# Fitting a helical minibinder to an Rrf2 family transcriptional regulator

The site on this Rrf2 family transcriptional regulator poses a mixed chemical problem. Charged and polar side chains lie near glycine-containing loops and aromatic rings. A binder must cover nonpolar surface while making up for the hydrogen bonds that nearby polar groups lose when water is displaced.

Target sequence: MLSAKTEYACLALVRLAAEHASGQPVQGRRLAAEEGIPEGFLVQILQELKRLGLVVSTRGACGGYRLARDPDELSLGEVLDLVDGPPSGAGCVAKPSPLGEAVAEALIESASAERQRLRGVTLADVAAQATAPGGMYYI

Starting minibinder, 68 residues: SVISDESWEIYEKDGLFPEFLKKLSKKELKEYLKELEEQTEEEKDNLPEEALEIQNEEIKQIKEALAQ

Here is the predicted structure of the unmutated complex.
């Protein structure tokens, strides 16, 4: 299950992906309003995304945020690797039993398979799905 | 929002909420506090806990700035 920060980060990146071809930056406050993200939370998210090299910002009346990379070349899986870290099945169990380790291993294998599948899904793919007639993208 | 784009850009530059608050007048702080309290109450059942924690911390910091 993704954290709220991670889900909002993906949403922000996909929204920037949808605008990327225009060449125009997206103002953070407009992004927050359009996608229903609290403004202060989005500031913290965008600061992290800038630190990770996923977005760039420009100042001034015509400024805002843009993706730092082509949305056709940046996958959800790569975004999750950067924002959330590698897949993990480890919980907060302090003293795992052998059965607890087997459970953790199975969960890690499942999370790893999910991540690998998402590495095949670009930000451009997701943005295109959201703007298509009917709103569903089938492969 | 009652906060101008120029003032908000100060926060966006560094992500430093206390430094942003220092650039606001007491009138702006009071109006922003009211806005955040109303937004938080409207959205408390629909926002994730992380987002509510951040908004509640912001509300606390605005109140502290007004008390100075």
């Amino acid at each position: 299950m993704l954290s709220a920060k991670t889900e909002y980060a993906c949403l922000a990146l996909v929204r920037l992906a949808a605008e990327h071809a225009s060449g125009q930056p997206v103002q953070g406050r407009r992004l927050a309003a359009e996608e229903g993200i609290p403004e202060g939370f989005l500031v913290q998210i965008l600061q992290e995304l800038k630190r990770l090299g996923l977005v760039v910002s420009t100042r001034g009346a015509c400024g805002g945020y843009r993706l730092a990379r082509d949305p056709d070349e940046l996958s959800l899986g790569e975004v999750l690797d950067l924002v959330d870290g590698p897949p993990s099945g480890a919980g907060c169990v302090a003293k795992p039993s052998p059965l607890g380790e087997a459970v953790a291993e199975a969960l890690i294998e499942s999370a790893s398979a999910e991540r690998q599948r998402l590495r095949g899904v670009t930000l451009a793919d997701v943005a295109a799905q959201a703007t298509a007639p009917g709103g569903m993208y089938y492969i | 929002s009652v906060i101008s784009d120029e003032s908000w850009e100060i926060y966006e530059k560094d992500g430093l909420f206390p430094e942003f608050l220092k650039k606001l007048s007491k009138k702006e702080l009071k109006e922003y506090l009211k806005e955040l309290e109303e937004q938080t109450e409207e959205e408390k059942d629909n926002l994730p806990e992380e987002a509510l924690e951040i908004q509640n911390e912001e509300i606390k910091q605005i109140k502290e700035a007004l008390a100075q």

All structures and binding outcomes here are computed rather than measured.

In the starting model, the binder's first helix runs past target R29, V43, R59 and Y65. A later loop and the fourth helix cover target A4, Y8, P38 and F41. Each candidate is compared with its parent, the best design up to that point. Target residues are labelled as such, and all others belong to the binder.

## I3Q/A51W

Given I3Q/A51W, the candidate is expected to fall far short of the parent in binding. In the parent, the I3 backbone hydrogen-bonds to target R29, and A51 rests against target F41. The candidate has no reliable docking arrangement. Tryptophan may crowd a space that suits a methyl group, though its effect cannot be separated from that of I3Q.

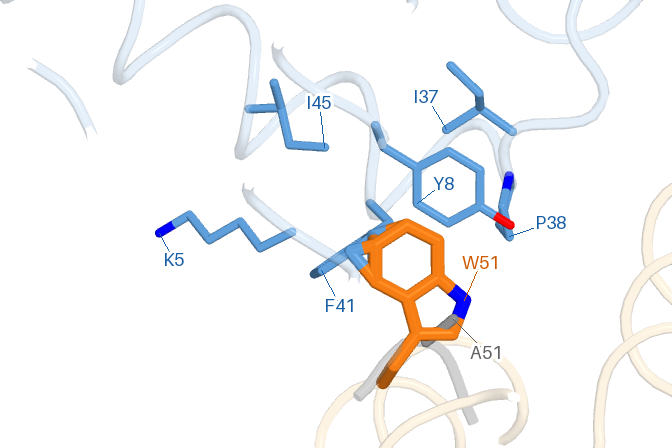
A51W near target Y8, P38 and F41, with the old side chain gray, the new one orange and target residues blue. Each close-up shows one of several predicted models, with close polar atoms joined by dashes; the text counts only contacts that most of the models share.

## K13L/L16N/L47Y

With K13L/L16N/L47Y, predicted binding is enhanced. L13 keeps lysine's backbone hydrogen bond to target Q47, adds another to target K50, and settles against target R59, G64 and Y65. Leucine plausibly suits a spot where lysine brings positive charge near an arginine.

Y47 covers target P38 as leucine does, and position 16 stays out of steady contact. Elsewhere, E12 gains hydrogen bonds to the backbone of target G28 and R29, while S1 and I3 release target R29 and W8 leaves target V43. This candidate becomes the parent.

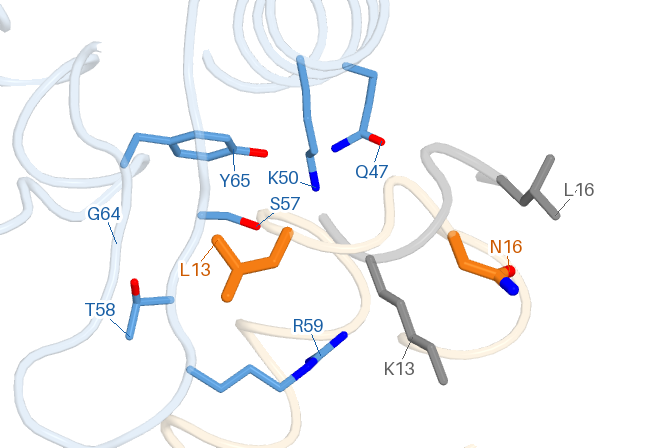
K13L and L16N, shown with target Q47, K50, R59, G64 and Y65.

## D14N/E50D/A51P

D14N/E50D/A51P against the parent: a large predicted advantage to the parent. D14 normally forms a salt bridge with target R59, while E50 and A51 lie against target F41. The candidate cannot be placed with confidence. Neutralizing D14 could matter, as could putting proline, which lacks a backbone NH, into the fourth helix.

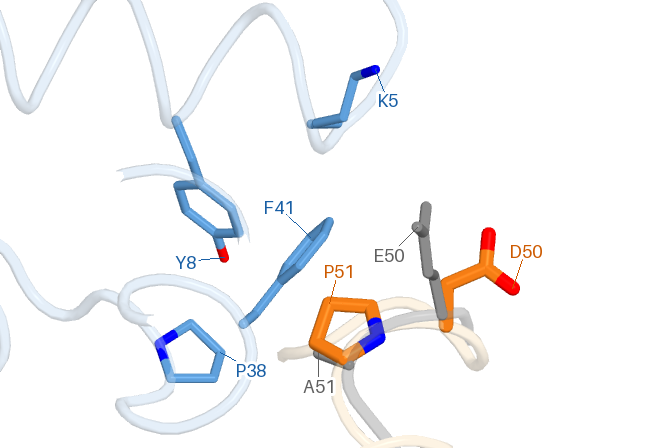
E50D and A51P laid onto the parent's pose, near target P38 and F41.

## Y11A/L13K/Y47L

Y11A/L13K/Y47L is expected to bind much less well than the parent, and no dependable complex emerges. Alanine removes the ring that Y11 lays on target V43. The other replacements restore starting residues, giving up the leucine beside target R59 and Y65 and the tyrosine on target P38. Reduced nonpolar contact is a reasonable explanation.

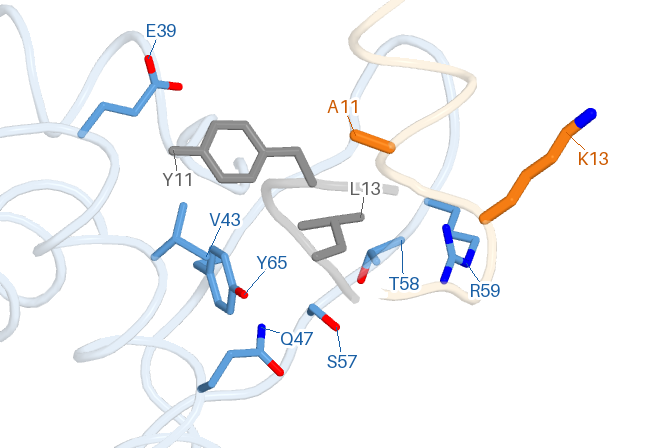
L13K and Y11A laid onto the parent's pose, near target V43, R59 and Y65.

## E12Q/P48K

For E12Q/P48K, modelled binding is greatly diminished. Q12 still reaches the backbone of target R29, but loses glutamate's salt bridge to that residue and its contact with target G28. The D5 bridge to target R29 also disappears.

K48 pairs with target E7 but abandons proline's contacts with target Y8 and F41. The new charge pair apparently cannot repay the combined losses.

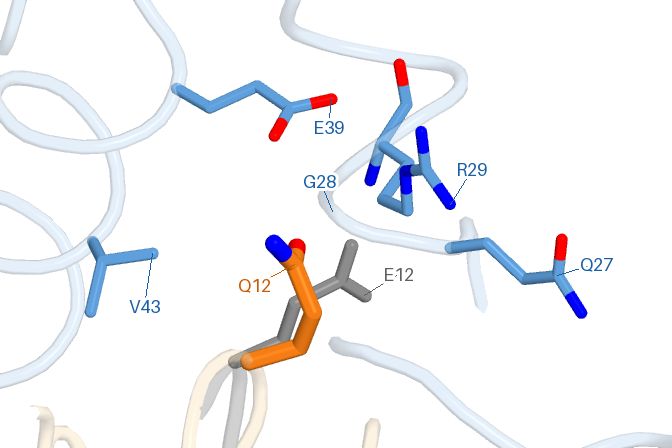
E12Q beside target G28, R29 and E39.

## W8Q/L13D/D14S

Between W8Q/L13D/D14S and the parent, the prediction strongly favors the parent. Q8 still leans on target R29. D13 takes up the salt bridge to target R59 that S14 cannot make, but position 13 loses contact with target Q47, K50, G64 and Y65, and E12 withdraws from target G28. Moving the acid along the helix seems a poor exchange for leucine's broader fit.

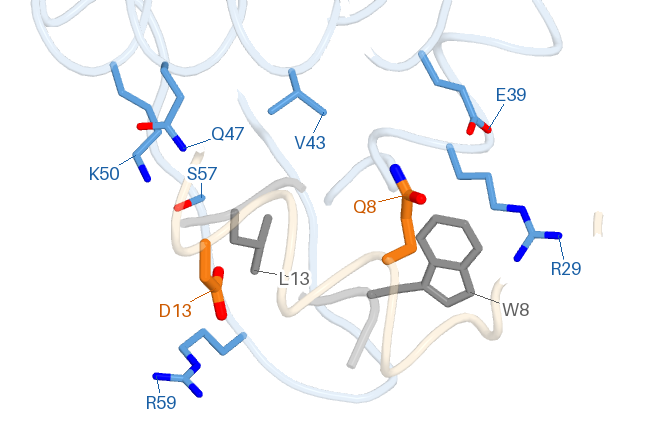
L13D and W8Q with target R29, Q47, K50 and R59.

## G15A/E41K/P48N

Given G15A/E41K/P48N, binding is expected to fall well below the parent's. In the parent, G15 grazes target V43 and Q47, E41 has no lasting partner, and P48 nestles among target A4, Y8 and F41. The candidate's placement is uncertain, but polar asparagine is plausibly a poor substitute for proline's ring among aromatics.

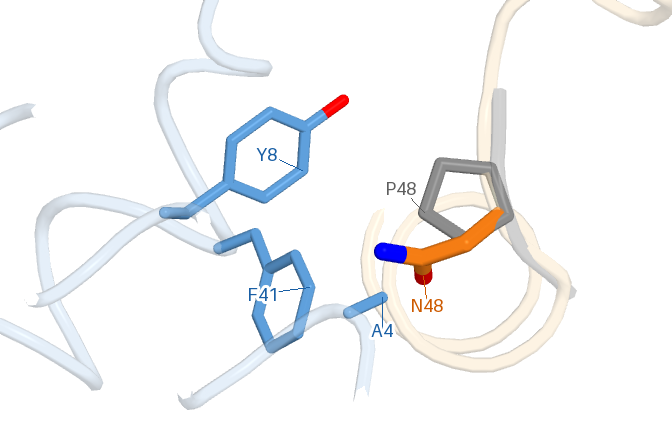
P48N laid onto the parent's pose, among target A4, Y8 and F41.

## D5E/N46R

With D5E/N46R, computed binding improves. E5 keeps the salt bridge to target R29 and adds a hydrogen bond to target Q27. On the third helix, where N46 makes no steady contact, R46 hydrogen-bonds to the backbone of target G36. Longer side chains appear to bring new partners within reach, although neither replacement is tested alone. Both are carried forward.

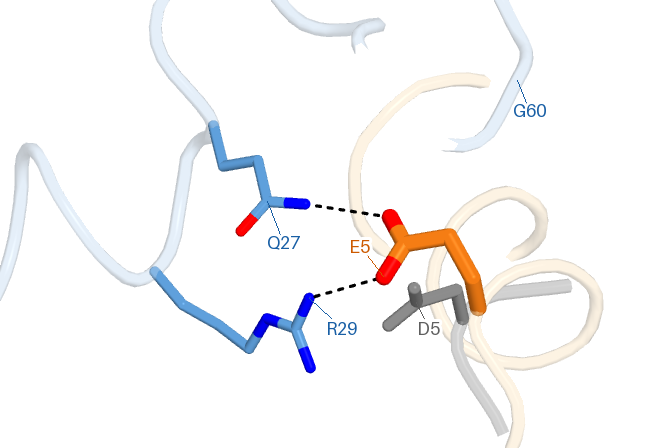
D5E with target Q27, R29 and G60.

## E12Q/D14W/P48Y

E12Q/D14W/P48Y versus the parent: the parent is predicted to bind far better. The replacements remove the acids paired with target R29 and R59, and put a larger ring where P48 meets target A4, Y8 and F41. Without a trustworthy bound model, lost attraction and crowding both remain possible causes.

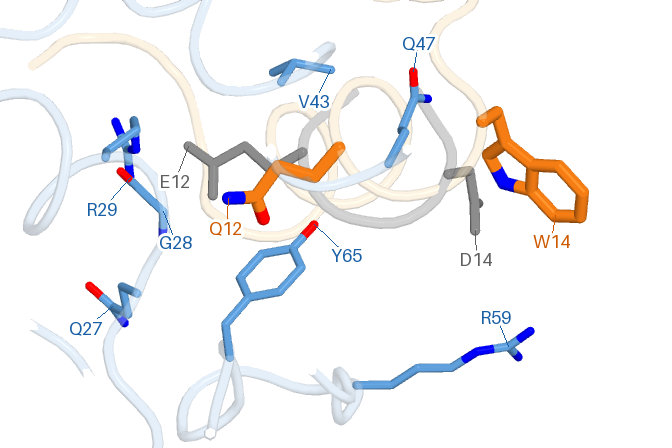
E12Q and D14W with target G28, R29, R59 and Y65.

## D14S/R46L/E58N

D14S/R46L/E58N is expected to trail the parent by a wide margin. S14 loses the bridge to target R59, and L46 loses the hydrogen bond to target G36. Position 58 only brushes target G40 either way. E5 also lets go of target Q27 and R29, and renewed bonds from S1 and I3 to target R29 seem insufficient compensation.

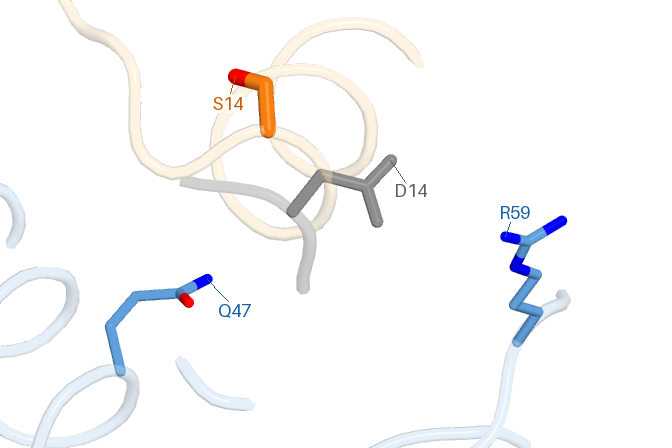
D14S near target Q47 and R59.

## Y11H/E50S

For Y11H/E50S, predicted binding is diminished. H11 retains tyrosine's contact with target V43 but not with target E39. S50 only skims target F41, against which E50 lies. Both new side chains are smaller, suggesting lost surface coverage; even glutamate has methylene groups that can rest on a ring.

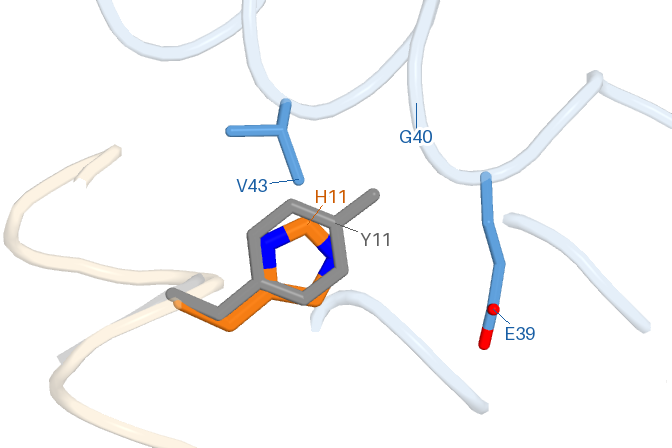
Y11H beside target E39, G40 and V43.

## E38K/Q39E/Q55N

E38K/Q39E/Q55N against the parent: the predicted advantage goes to the candidate. Position 38 has no steady target contact before or after, binder E39 gains a glancing contact with target P38, and N55 loses glutamine's faint touch on target G40. These contacts do not explain the gain. The candidate becomes the parent.

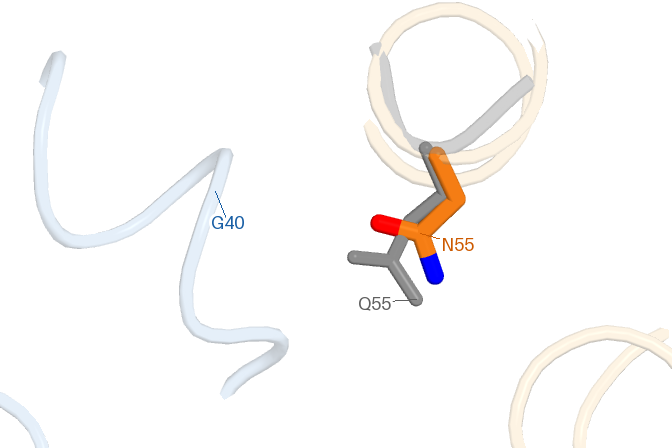
Q55N near target G40.

## W8Y/A51Y

Given W8Y/A51Y, the candidate is expected to bind far more weakly than the parent. Tyrosine offers a smaller ring where W8 meets target R29, and much more bulk where A51 meets target P38 and F41. No convincing pose is found. Crowding at position 51 would fit both this result and the earlier one involving A51W.

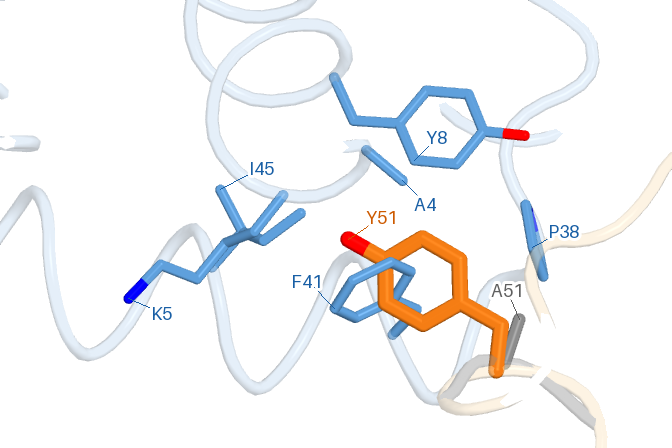
A51Y laid onto the parent's pose, near target Y8, P38 and F41.

## W8Q/D14S/Y32R

With W8Q/D14S/Y32R, modelled binding drops sharply. Q8 stays against target R29 and gains a hydrogen bond to target E39, which position 32 only grazes before and after. S14 trades the bridge to target R59 for a marginal contact with target Q47. Losing that charge pair, tryptophan's broad face, or both may outweigh the new bond.

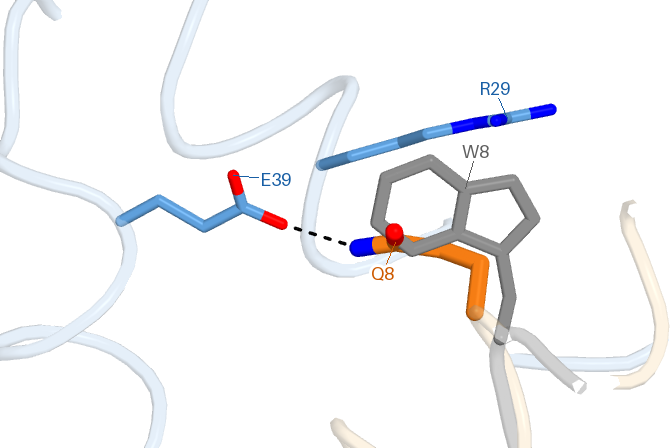
W8Q with target R29 and E39.

## R46N/A51L/I54F

Comparing R46N/A51L/I54F with the parent gives the parent a large predicted lead. N46 gives up the bond to target G36. L51 still meets target P38 and F41, and F54 still meets target G40, F41 and Q44, so the added bulk finds no new partners. E5 and E12 lose hydrogen bonds to target Q27 and G28, respectively, perhaps because the binder sits differently.

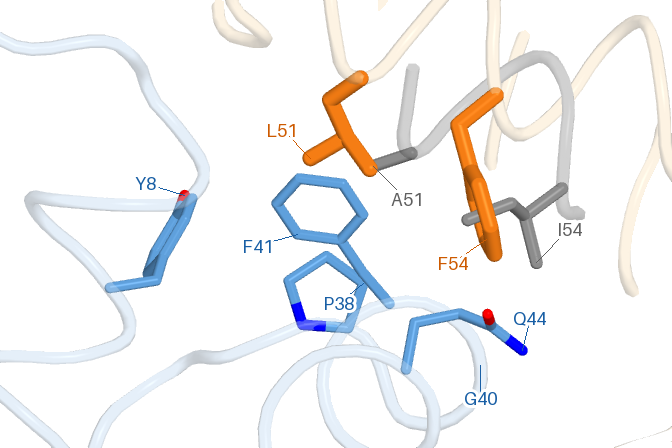
I54F and A51L with target P38, G40, F41 and Q44.

## G15A/E39W/A51D

G15A/E39W/A51D is expected to fall far behind the parent, and its bound position is unresolved. In the parent, G15 and binder E39 touch the target only lightly, whereas A51 sits against target P38 and F41. Aspartate there would probably shed water without finding a compensating partner.

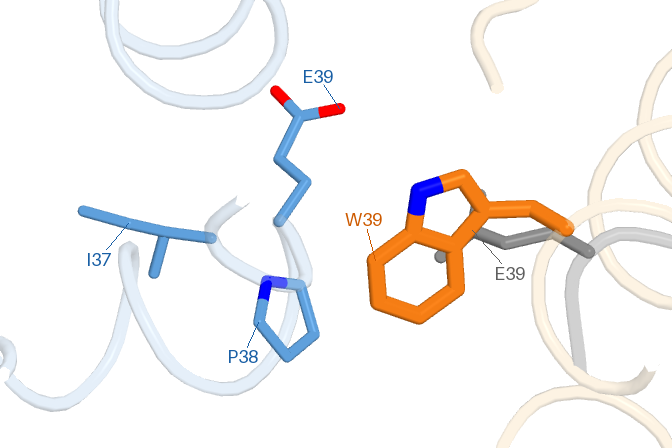
Binder E39W laid onto the parent's pose, near target I37, P38 and E39.

## Y11Q/A51L

For Y11Q/A51L, computed binding is much reduced. Q11 keeps contact with target V43 but loses tyrosine's contact with target E39 and its hydrogen bond to the backbone of target G40. L51 keeps alanine's partners, while R46 releases target G36 and P48 leaves target Y8. Leucine may be nudging that neighboring stretch away.

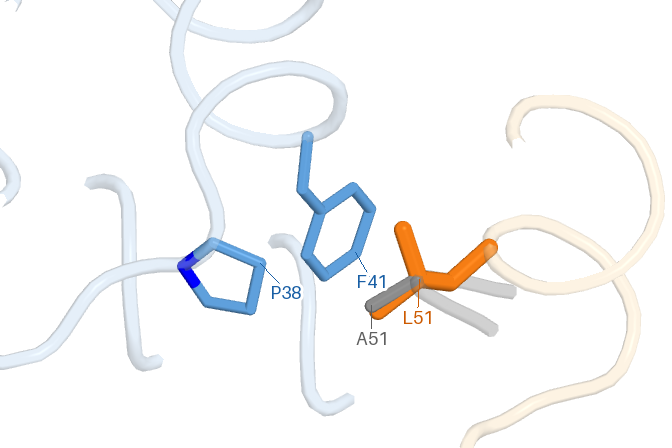
A51L beside target P38 and F41.

## E9Q/E12Q/E50D

E9Q/E12Q/E50D versus the parent: the prediction favors the parent. Q9 and Q12 keep hydrogen bonds to the backbone of target G60 and R29, respectively, but lose the salt bridges to target R59 and R29. D50 remains against target F41. Glutamine largely preserves glutamate's shape, so lost charge is a plausible cause, though some hydrogen bonds also lapse, including that from E5 to target Q27.

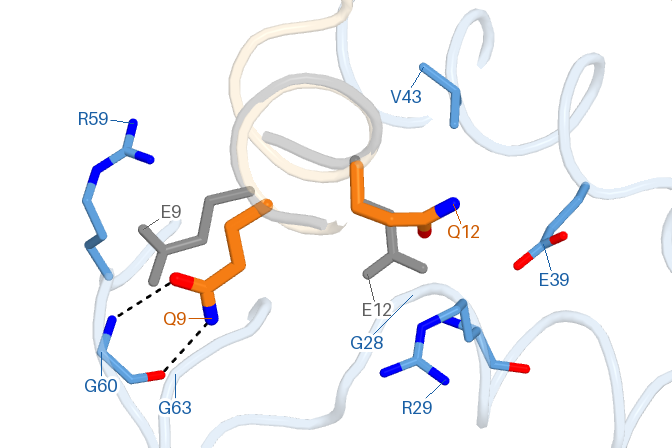
E12Q and E9Q with target G28, R29, R59 and G60.

## E12D/R46L/E50K

Given E12D/R46L/E50K, binding is expected to be far weaker than the parent's, with no secure placement on the target. D12 keeps the charge but may lack glutamate's reach to target G28 and R29. Leucine's side chain cannot hydrogen-bond to target G36, and K50 reverses the charge beside target F41. Any of these could contribute.

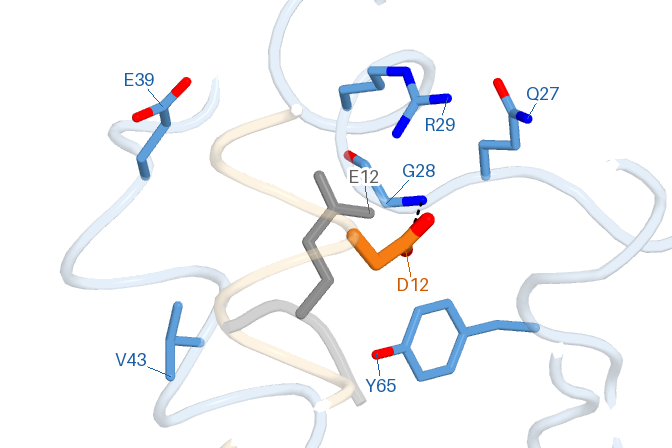
E12D with target G28, R29, E39 and Y65.

## The final design

The best design is the E38K/Q39E/Q55N candidate, which also inherits K13L/L16N/L47Y and D5E/N46R. It is predicted to bind far better than the starting design, and its interface is modelled with confidence.

Final sequence: SVISEESWEIYELDGNFPEFLKKLSKKELKEYLKELEKETEEEKDRYPEEALEINNEEIKQIKEALAQ

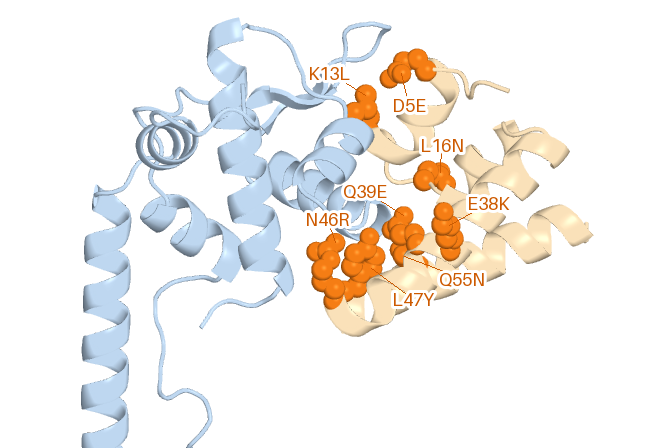
The final complex, with the target pale blue, the binder pale orange and side chains that differ from the start as orange spheres.

## What this target wants from a binder

Because replacements always come in groups, preferences at single positions are inferences. On the first helix, the predictions favor acids facing the target's arginines: E5 and E12 for target R29, and E9 and D14 for target R59. The glutamates also reach hydrogen-bond partners, including the target's backbone. Among these acids, W8, Y11 and L13 supply broad aromatic or nonpolar surfaces.

Around target P38 and F41, the predictions favor compact P48 and A51, flanked by Y47, E50 and I54. A long hydrogen-bond donor at position 46, here arginine, reaches the backbone of target G36.

The predictions argue against neutralizing the acids, shrinking W8 or Y11, placing a charge at position 13, or replacing G15, P48 or E50. Position 51 deserves particular care: every candidate that exchanges its alanine, whether for a bulkier residue, aspartate or proline, is predicted to bind far worse.